# Reading an interface: a minibinder against ribosomal protein uS8

Our starting design is a helical minibinder of 84 residues. Its target is small ribosomal subunit protein uS8 from a candidate division WOR-3 bacterium.

Target sequence: MDAFADFLTRIRNGFRIRQREVSAPYARMKYELARVLLEEGFISNFQVEGEGHHKRIIISLKYDEDGASVIRGIEMISRQSRRLHVGVDQIPKVIGGLGVAVLTTSRGVMTDRDARRKRVGGEPICKVW

Starting design: QLKYPYLKSFGEFIRELKKGKTLEELESIVEYMKDNVGEGNPESDAKKVAKKFGMDYKKARRIFLKYKEIKAARKKEDEEEAKQ

The predicted pose of the binder on its target:
């Protein structure tokens, strides 16, 4: 079971049933994604609690005035048996460029817009809309 | 507050489309509008959308106009970032 894919599924299931928050075992990649989601305004907060192998990341989900989830969808970008690094001109567009792609790069985890602004490529990891 | 204002409008656009649309369906709709509508007559463009996706003309017109609004907002935001 892919722990990152599980994390995205927990987020997706959480906002579909309107939970206030979701949690998962801590991992650096989950932390970095949460930071990007917070910076972009897709979530209201995140926290890390616990120590050692009990350490967890907790995501506070965000809903608009009508009660609809701010995140409309979140999906892992499918990979083959090897990982793909793409150049800045090959960064995938999500829903015609209106959605958000998140990438790992040599300069950190960031959105497709930030990657283009900084002129870095990377490995796309998920799509958010 | 979302970092980019157009994203709120985009969320509303998604909600106005049929409930439960997959990422692939959303991609198909936006790709069609990008490739087949744009600079022409708004009523003709809305009719194309209505026929392509089997939706009521009034709904297609709202969706098409919302798409144009989102596209323009995104373009304006891109231009402002380029000033950095």
């Amino acid at each position: 079971m892919d722990a990152f894919a599980d994390f995205l599924t927990r987020i997706r299931n959480g906002f579909r049933i309107r939970q206030r928050e979701v949690s998962a075992p801590y991992a650096r990649m989950k932390y970095e994604l949460a930071r990007v989601l917070l910076e972009e305004g897709f979530i209201s907060n995140f926290q890390v609690e616990g120590e050692g192998h009990h350490k967890r990341i907790i995501i506070s989900l965000k809903y608009d005035e009508d009660g609809a989830s701010v995140i409309r969808g979140i999906e892992m970008i499918s990979r083959q048996s090897r990982r793909l690094h793409v150049g800045v001109d090959q960064i995938p567009k999500v829903i015609g460029g209106l959605g958000v792609a998140v990438l790992t790069t040599s300069r950190g985890v960031m959105t497709d817009r930030d990657a283009r602004r900084k002129r870095v490529g990377g490995e796309p990891i998920c799509k958010v809309w | 507050q979302l970092k980019y204002p157009y994203l709120k409008s985009f969320g509303e656009f998604i909600r106005e489309l049929k409930k439960g649309k997959t990422l692939e369906e959303l991609e198909s709709i936006v790709e069609y509008m990008k490739d087949n509508v744009g600079e022409g007559n708004p009523e003709s463009d809305a009719k194309k959308v209505a026929k392509k996706f089997g939706m009521d003309y009034k709904k297609a017109r709202r969706i098409f106009l919302k798409y144009k609004e989102i596209k323009a907002a995104r373009k304006k935001e891109d231009e402002e970032e380029a000033k950095q």

The binder's first, second and fourth helices gather around a target loop bearing the hydrophobic I95 and L98. Its N-terminal loop lies along the target's E40, G41 and F42. Salt bridges join binder K3 to target E40 and D114, binder R15 to target D64 and D66, and binder D78 and E81 to target R113.

Nothing here is measured: every structure and outcome comes from a predictive model. Each mutant is made from the running best, initially the starting design, and all mutations are in the binder.

## 1. Y6K

Q: Y6, in the first helix, rests against target L98 and hydrogen-bonds to its backbone. Suppose we claim that Y6K makes a better binder. Do you agree?

A: Disagree; predicted binding is far worse, and the model finds no reliable placement for the binder. Lysine probably suits this spot poorly because it puts a charge where an aromatic ring covered a hydrophobic side chain.

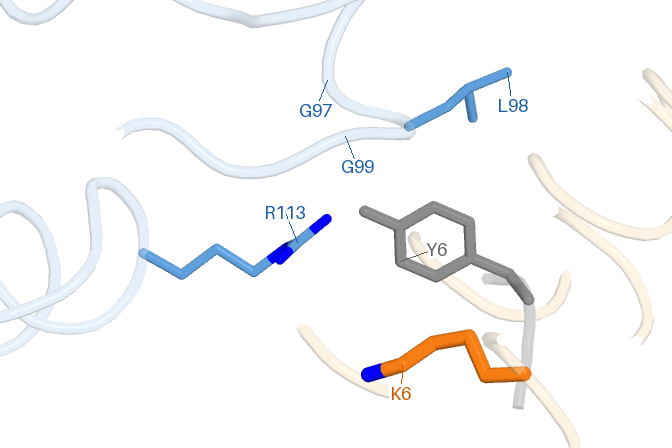
Y6K, with the old side chain gray, the new one orange, and target G97, L98, G99 and R113 blue. Each close-up shows one of several predicted models, with close polar atoms joined by dashes; the discussion ignores those that don't recur across predictions.

## 2. Y4W

Q: Y4, in the N-terminal loop, leans on target R113. After Y4W, does binding go down?

A: No, it is predicted to stay level. The tryptophan lies against target D64 and V70 instead. Binder L2 loses its contacts, while binder L7 picks up target G41 and F42, and binder K8 pairs with target E65. Gains and losses seem to cancel, and the mutation is not kept.

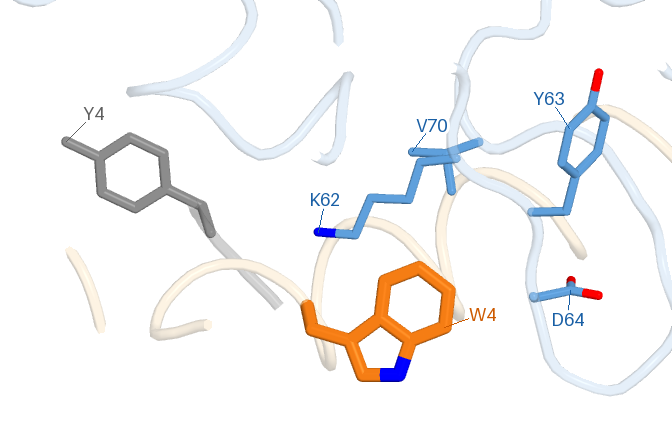
Y4W near target K62, Y63, D64 and V70, with the old binder laid onto the new pose.

## 3. Q84S

Q: Q84, the binder's last residue, has no lasting contact with the target. How would you tag Q84S: better, worse or tie?

A: A predicted tie. Serine makes no lasting contact either, which may explain the indifference. Binder R74 is no longer near the like-charged target R116, to no evident benefit, and the starting design stays.

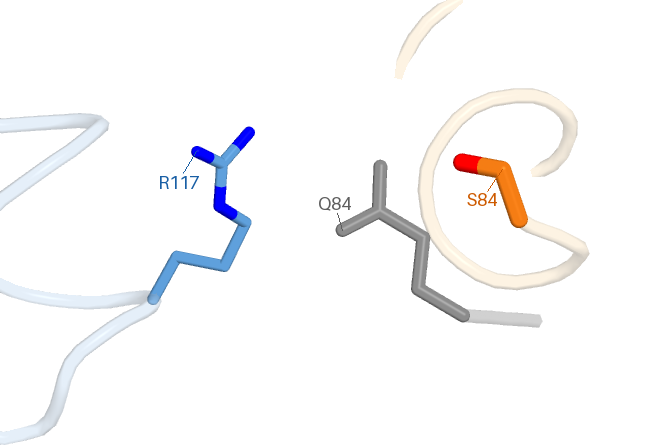
Q84S, shown with target R117.

## 4. K3R, Y4W, F10W

Q: Besides its salt bridges, K3 shares a backbone hydrogen bond with target E40. Y4 meets target R113, and F10, in the first helix, covers target I95 and L98. Do K3R, Y4W and F10W together strengthen or weaken binding?

A: They are predicted to weaken it greatly, leaving no convincing bound arrangement. Since Y4W alone is tolerated, suspicion falls on the larger side chains at positions 3 and 10, which this mutant cannot tell apart.

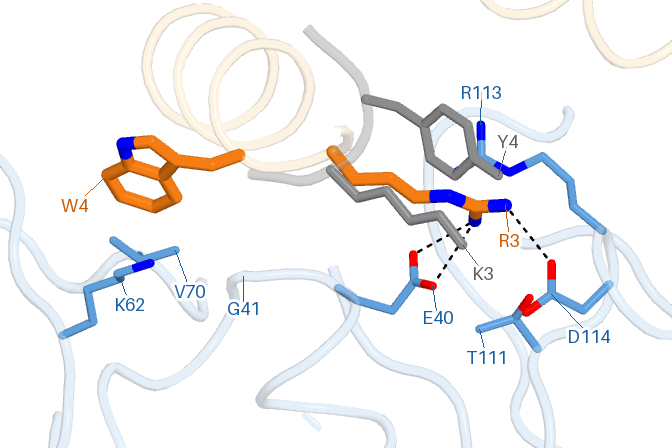
K3R and Y4W among target E40, G41, V70, R113 and D114.

## 5. E81W

Q: E81, in the fourth helix, forms a salt bridge with target R113. Does E81W make the binder less effective?

A: Yes, the prediction is plainly worse, and the binder's position becomes uncertain. Tryptophan can stack against arginine, but here that apparently cannot replace a complementary charge.

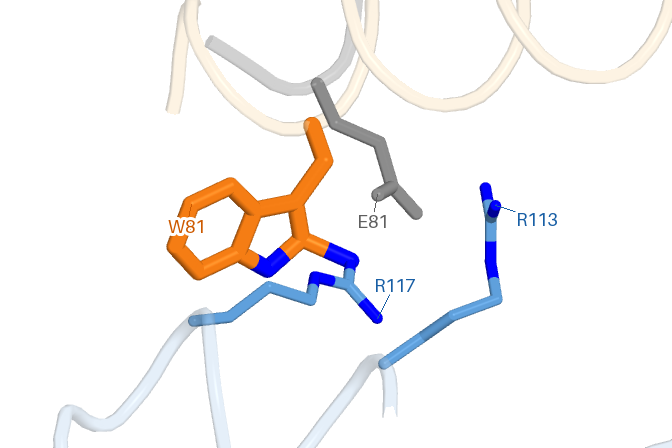
E81W beside target R113 and R117.

## 6. Y6E, E27I, Y67F

Q: Y6 and the fourth helix's Y67 both touch target L98. E27, in the second helix, hydrogen-bonds to the backbone of target I95 and G96. Would a mutant with Y6E, E27I and Y67F be preferred over the running best?

A: No, the running best is predicted to bind far better, and the mutant cannot be placed with confidence. Glutamate brings charge to a hydrophobic contact, and isoleucine's side chain cannot hydrogen-bond. Either could hurt, but no mutation is isolated.

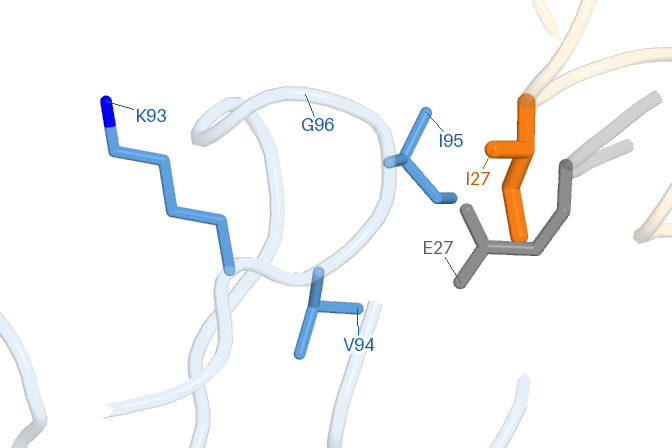
E27I beside target K93, V94, I95 and G96.

## 7. L2Y, Y4V, E12R

Q: In the N-terminal loop, L2 nestles against target G41, F42 and V70, and Y4 against target R113. E12, in the first helix, only grazes target R72. The claim is that L2Y, Y4V and E12R improve binding. Agree or disagree?

A: Disagree; modelled binding is far worse, with no dependable complex to inspect. The reshaped loop may fit badly, or the new arginine may repel target R72.

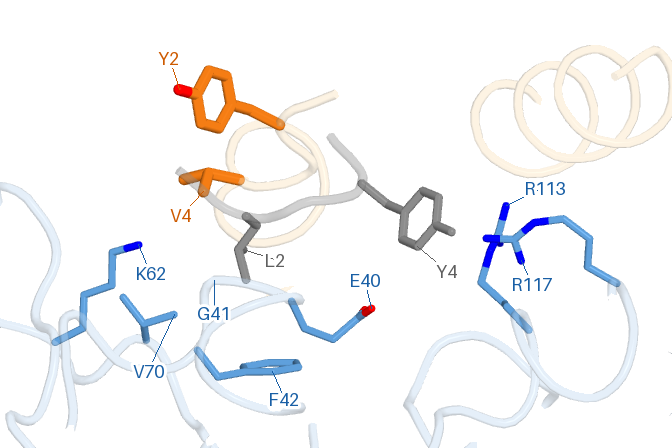
L2Y and Y4V laid onto the earlier design's pose, near target G41, F42, V70 and R113.

## 8. Y6F, K8Q, V30N

Q: Y6 holds target L98, nearby K8 just brushes target E65, and V30, in the second helix, sits against target I95. Does binding fall after Y6F, K8Q and V30N?

A: Yes, predicted binding falls steeply, and no clear docking emerges. A polar asparagine facing target I95 is one plausible cause and the missing tyrosine hydroxyl another, though their shares are unknown.

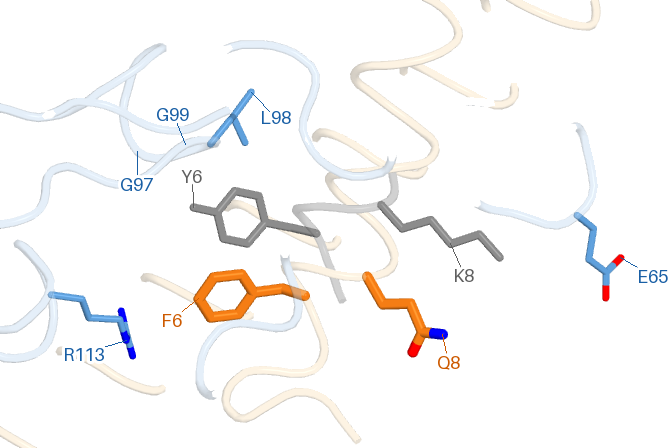
Y6F and K8Q with target E65, G97, L98, G99 and R113.

## 9. K3Y, Y4E, L26W

Q: K3 pairs with target E40 and D114, Y4 touches target R113, and L26, in the second helix, meets target I95 and W129. Is the combination of K3Y, Y4E and L26W better, worse or a tie?

A: Worse, by a large predicted margin, and the model is unsure where the binder goes. Tyrosine cannot make lysine's salt bridges, and tryptophan may crowd the space that leucine fills, but the three effects are entangled.

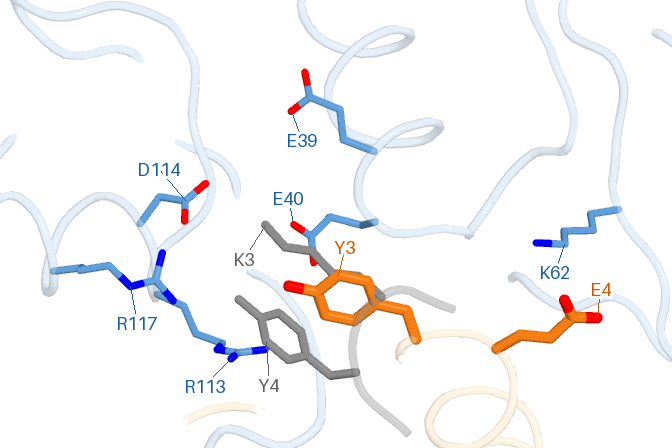
K3Y and Y4E near target E40, R113, D114 and R117.

## 10. L7E

Q: L7, in the first helix, makes only glancing contact with target F42, L98 and V100. Should we expect L7E to strengthen or weaken binding?

A: It is predicted to weaken binding sharply, and no trustworthy pose remains. All three target neighbors are hydrophobic, so a carboxylate would probably shed water without finding a partner. Even a light contact can be particular about chemistry.

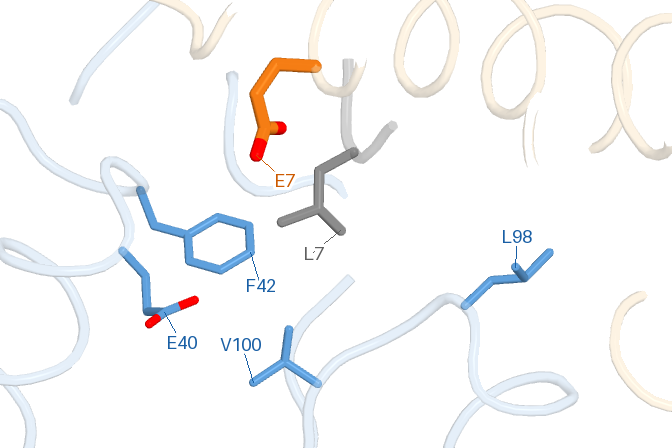
L7E laid onto the earlier design's pose, with target E40, F42, L98 and V100.

## 11. L2M, V30Y, E81R

Q: L2 lies on target G41, F42 and V70, V30 touches target I95, and E81 pairs with target R113. Do L2M, V30Y and E81R leave the binder less effective?

A: Yes, it is computed to be less effective. Y30 spreads over target I95, G96 and L98, R81 touches target R116 and hydrogen-bonds to its backbone, and binder F10 reaches target W129. However, M2 finds no steady partner, binder K3 loses its backbone hydrogen bond, and binder Y4 and L23 leave target R113 and E75, respectively. The loosened loop and the lost salt bridge at position 81 may outweigh the gains.

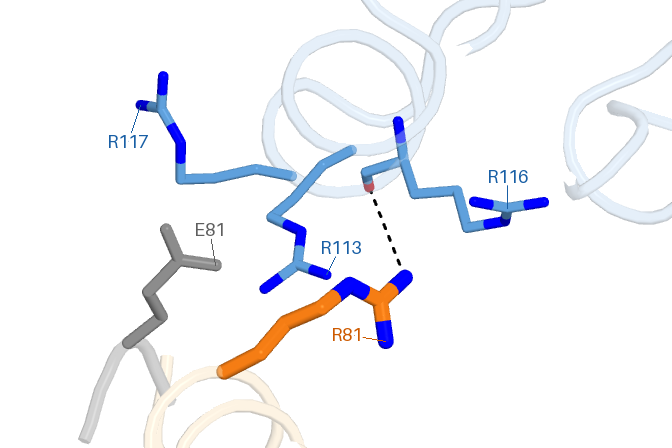
E81R with target R113, R116 and R117.

## 12. E81M

Q: Take E81 again, the salt-bridge partner of target R113. Would E81M be preferred over the running best?

A: No, the running best has far better predicted binding, and the mutant has no assured placement. Methionine is flexible like glutamate but uncharged. Every mutant lacking E81 has fared worse so far, which suggests that the negative charge matters.

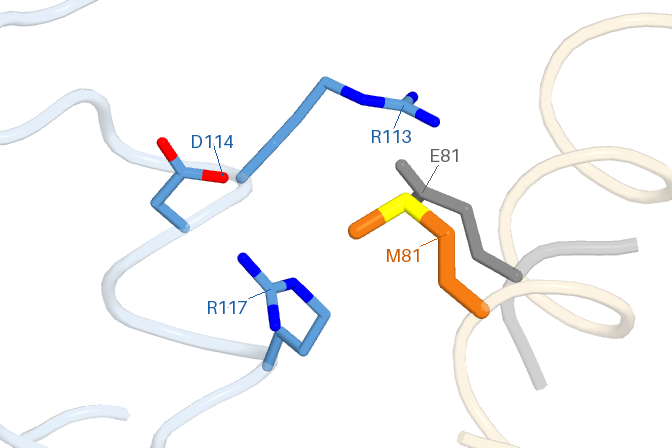
E81M near target R113, D114 and R117.

## 13. K3H, V30N, I70E

Q: K3 bridges target E40 and D114, V30 meets target I95, and I70, in the fourth helix, rests on target L98. Do you agree that K3H, V30N and I70E make a better binder?

A: Disagree; the prediction is far worse, and the bound arrangement is in doubt. The mutant gives up a dependable positive charge and turns two hydrophobic contacts polar, any of which could contribute.

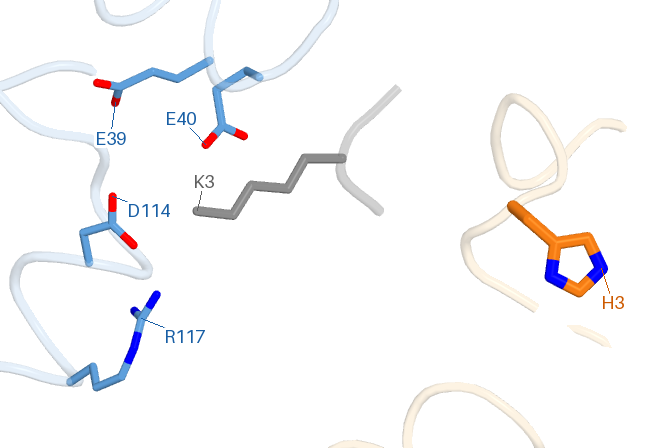
K3H laid onto the earlier design's pose, beside target E39, E40, D114 and R117.

## 14. L7M

Q: L7, as before, only skims target F42, L98 and V100. Does binding go down with L7M?

A: No, predicted binding goes up, and this mutant becomes the running best. M7 settles against target F42, probably because its longer, flexible side chain reaches the ring while staying nonpolar. Meanwhile binder R15 loses its bridge to target D64 and its closeness to target R72, and binder Y67 leaves target L98. L7M is carried forward.

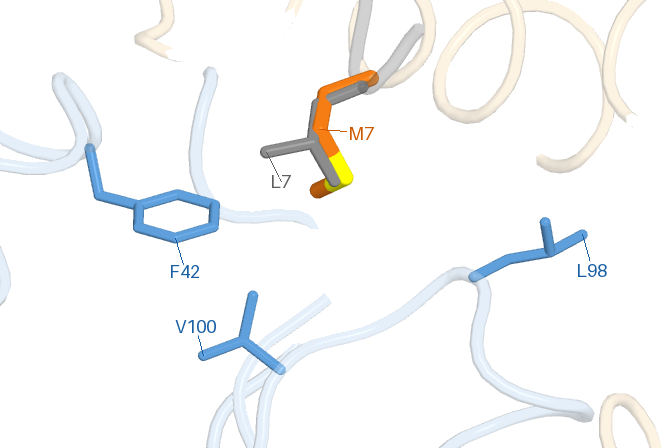
L7M with target F42, L98 and V100.

## 15. L26M

Q: L26 touches both I95 and W129 of the target. Which tag fits L26M: better, worse or tie?

A: Worse, and far worse in the prediction. M26 keeps target W129 but loses I95. Binder F10 and I14 also meet W129 now, while binder Y6 lets go of target L98 and binder L2 of target F42. Leucine's branched shape may be what keeps the binder properly seated.

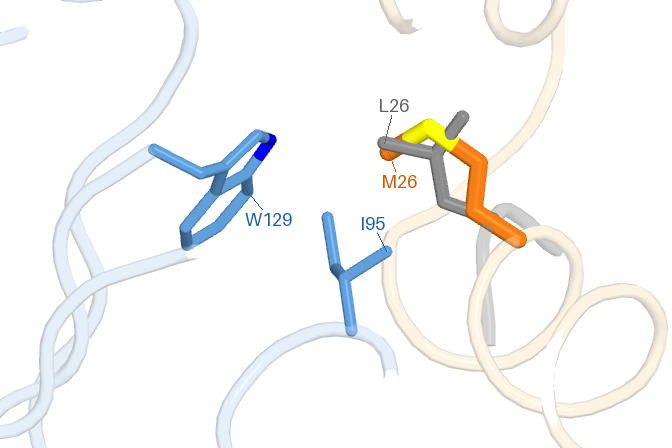
L26M beside target I95 and W129.

## 16. K3R

Q: K3 lies against target E40, shares a backbone hydrogen bond with it, and forms salt bridges to target E40 and D114. Does K3R alone strengthen or weaken binding?

A: It is predicted to weaken it greatly. Arginine keeps both salt bridges but loses the backbone bond and the close packing, and binder L2 comes off target G41, F42 and V70. New contacts by binder F10 and R15 do not make up for this. Charge alone is apparently insufficient, perhaps because arginine's broader tip displaces the loop.

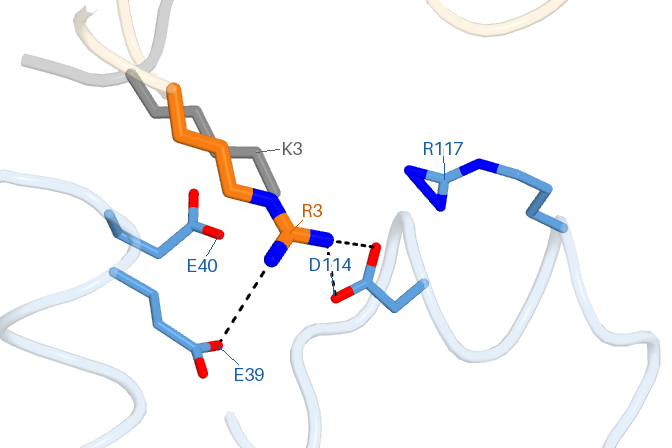
K3R with target E39, E40, D114 and R117.

## 17. K3H

Q: Stay with K3 and its hold on target E40 and D114. Does K3H, on its own, make the binder less effective?

A: Yes, far less effective by prediction, with no well-defined pose. Histidine is shorter and mostly neutral, so it probably cannot engage the two acids as lysine does.

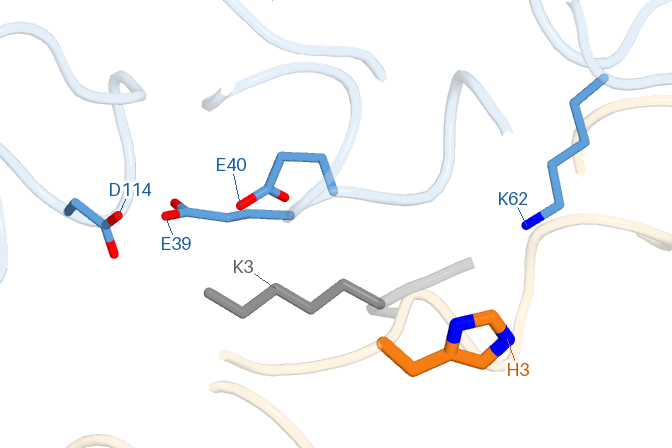
K3H with target E39, E40, K62 and D114.

## 18. R15G

Q: In the running best, the first helix's R15 lies against target D66 and forms a salt bridge with it. Would you prefer the R15G mutant?

A: No, the running best is expected to bind far better. G15 scarcely reaches target R72, although the backbone of binder G11 gains a hydrogen bond to that residue. The salt bridge is gone, and glycine may also destabilize the helix.

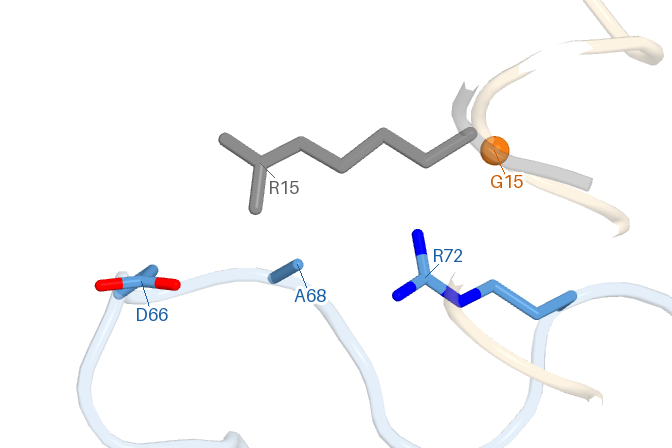
R15G near target D66, A68 and R72.

## 19. R15K, E31D, E77L

Q: R15 pairs with target D66, E31 in the second helix has no steady target contact, and E77 in the fourth only brushes target R113. The claim is that R15K, E31D and E77L beat the running best. Agree or disagree?

A: Agree; predicted binding is better, and all three are kept. K15 bridges both D64 and D66 of the target, while lying against the like-charged R72. L77 rests on target R113, plausibly along its hydrocarbon stem, and D31 has no steady partner. Binder V30 gains target L98, and binder Y6 stays on L98 but loses its hydrogen bond. The added salt bridge and packing may explain the gain, but no single mutation can take the credit.

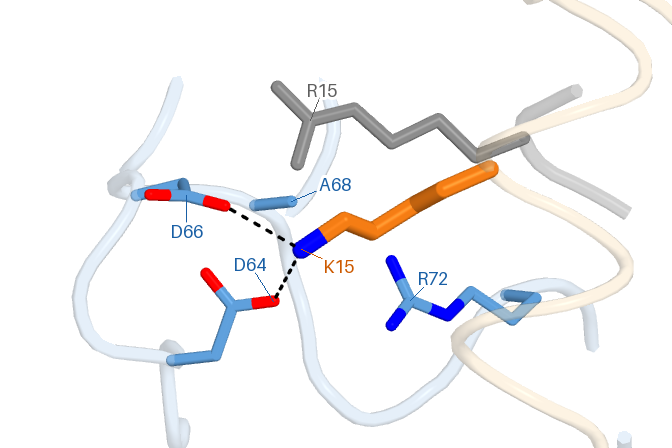
R15K with target D64, D66, A68 and R72.

## What this target wants

The overall best is mutant 19, which carries L7M, R15K, E31D and E77L. It is predicted to bind far better than the starting design, and its interface is modelled with confidence.

Final design: QLKYPYMKSFGEFIKELKKGKTLEELESIVDYMKDNVGEGNPESDAKKVAKKFGMDYKKARRIFLKYKEIKAARKKLDEEEAKQ

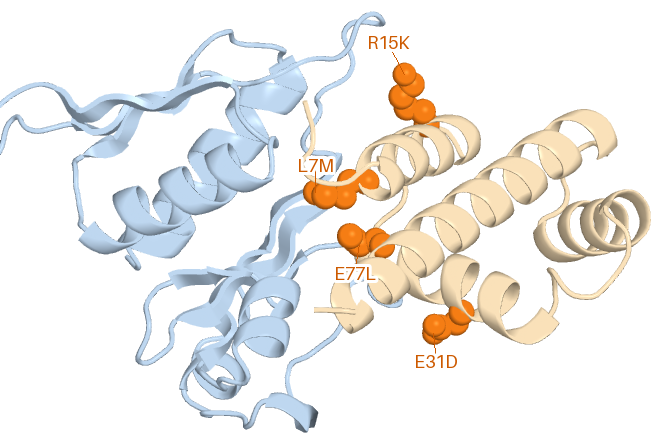
The final complex, with the target pale blue, the binder pale orange, and side chains that differ from the start as orange spheres.

The predictions favor a hydrophobic cover for target I95, L98 and W129, supplied by binder Y6, F10, L23, L26, V30 and I70, with binder E27 and R74 hydrogen-bonding to the target loop's backbone. Shape matters within that chemistry: methionine beats leucine at binder position 7, facing target F42, while leucine beats methionine at position 26.

Around this center, they favor matched charges. Binder position 3 does best as lysine, with its backbone bonded to target E40. Position 15 suits a positive side chain facing target D64 and D66, and position 81 a glutamate facing target R113, which binder L77 and D78 also contact.

Tryptophan at binder position 4 and serine at 84 are tolerated without gain. The predictions argue against charge at the hydrophobic positions 6 and 7, against removing the salt bridges at 3, 15 and 81, and against assuming that a similar side chain will fit the same way.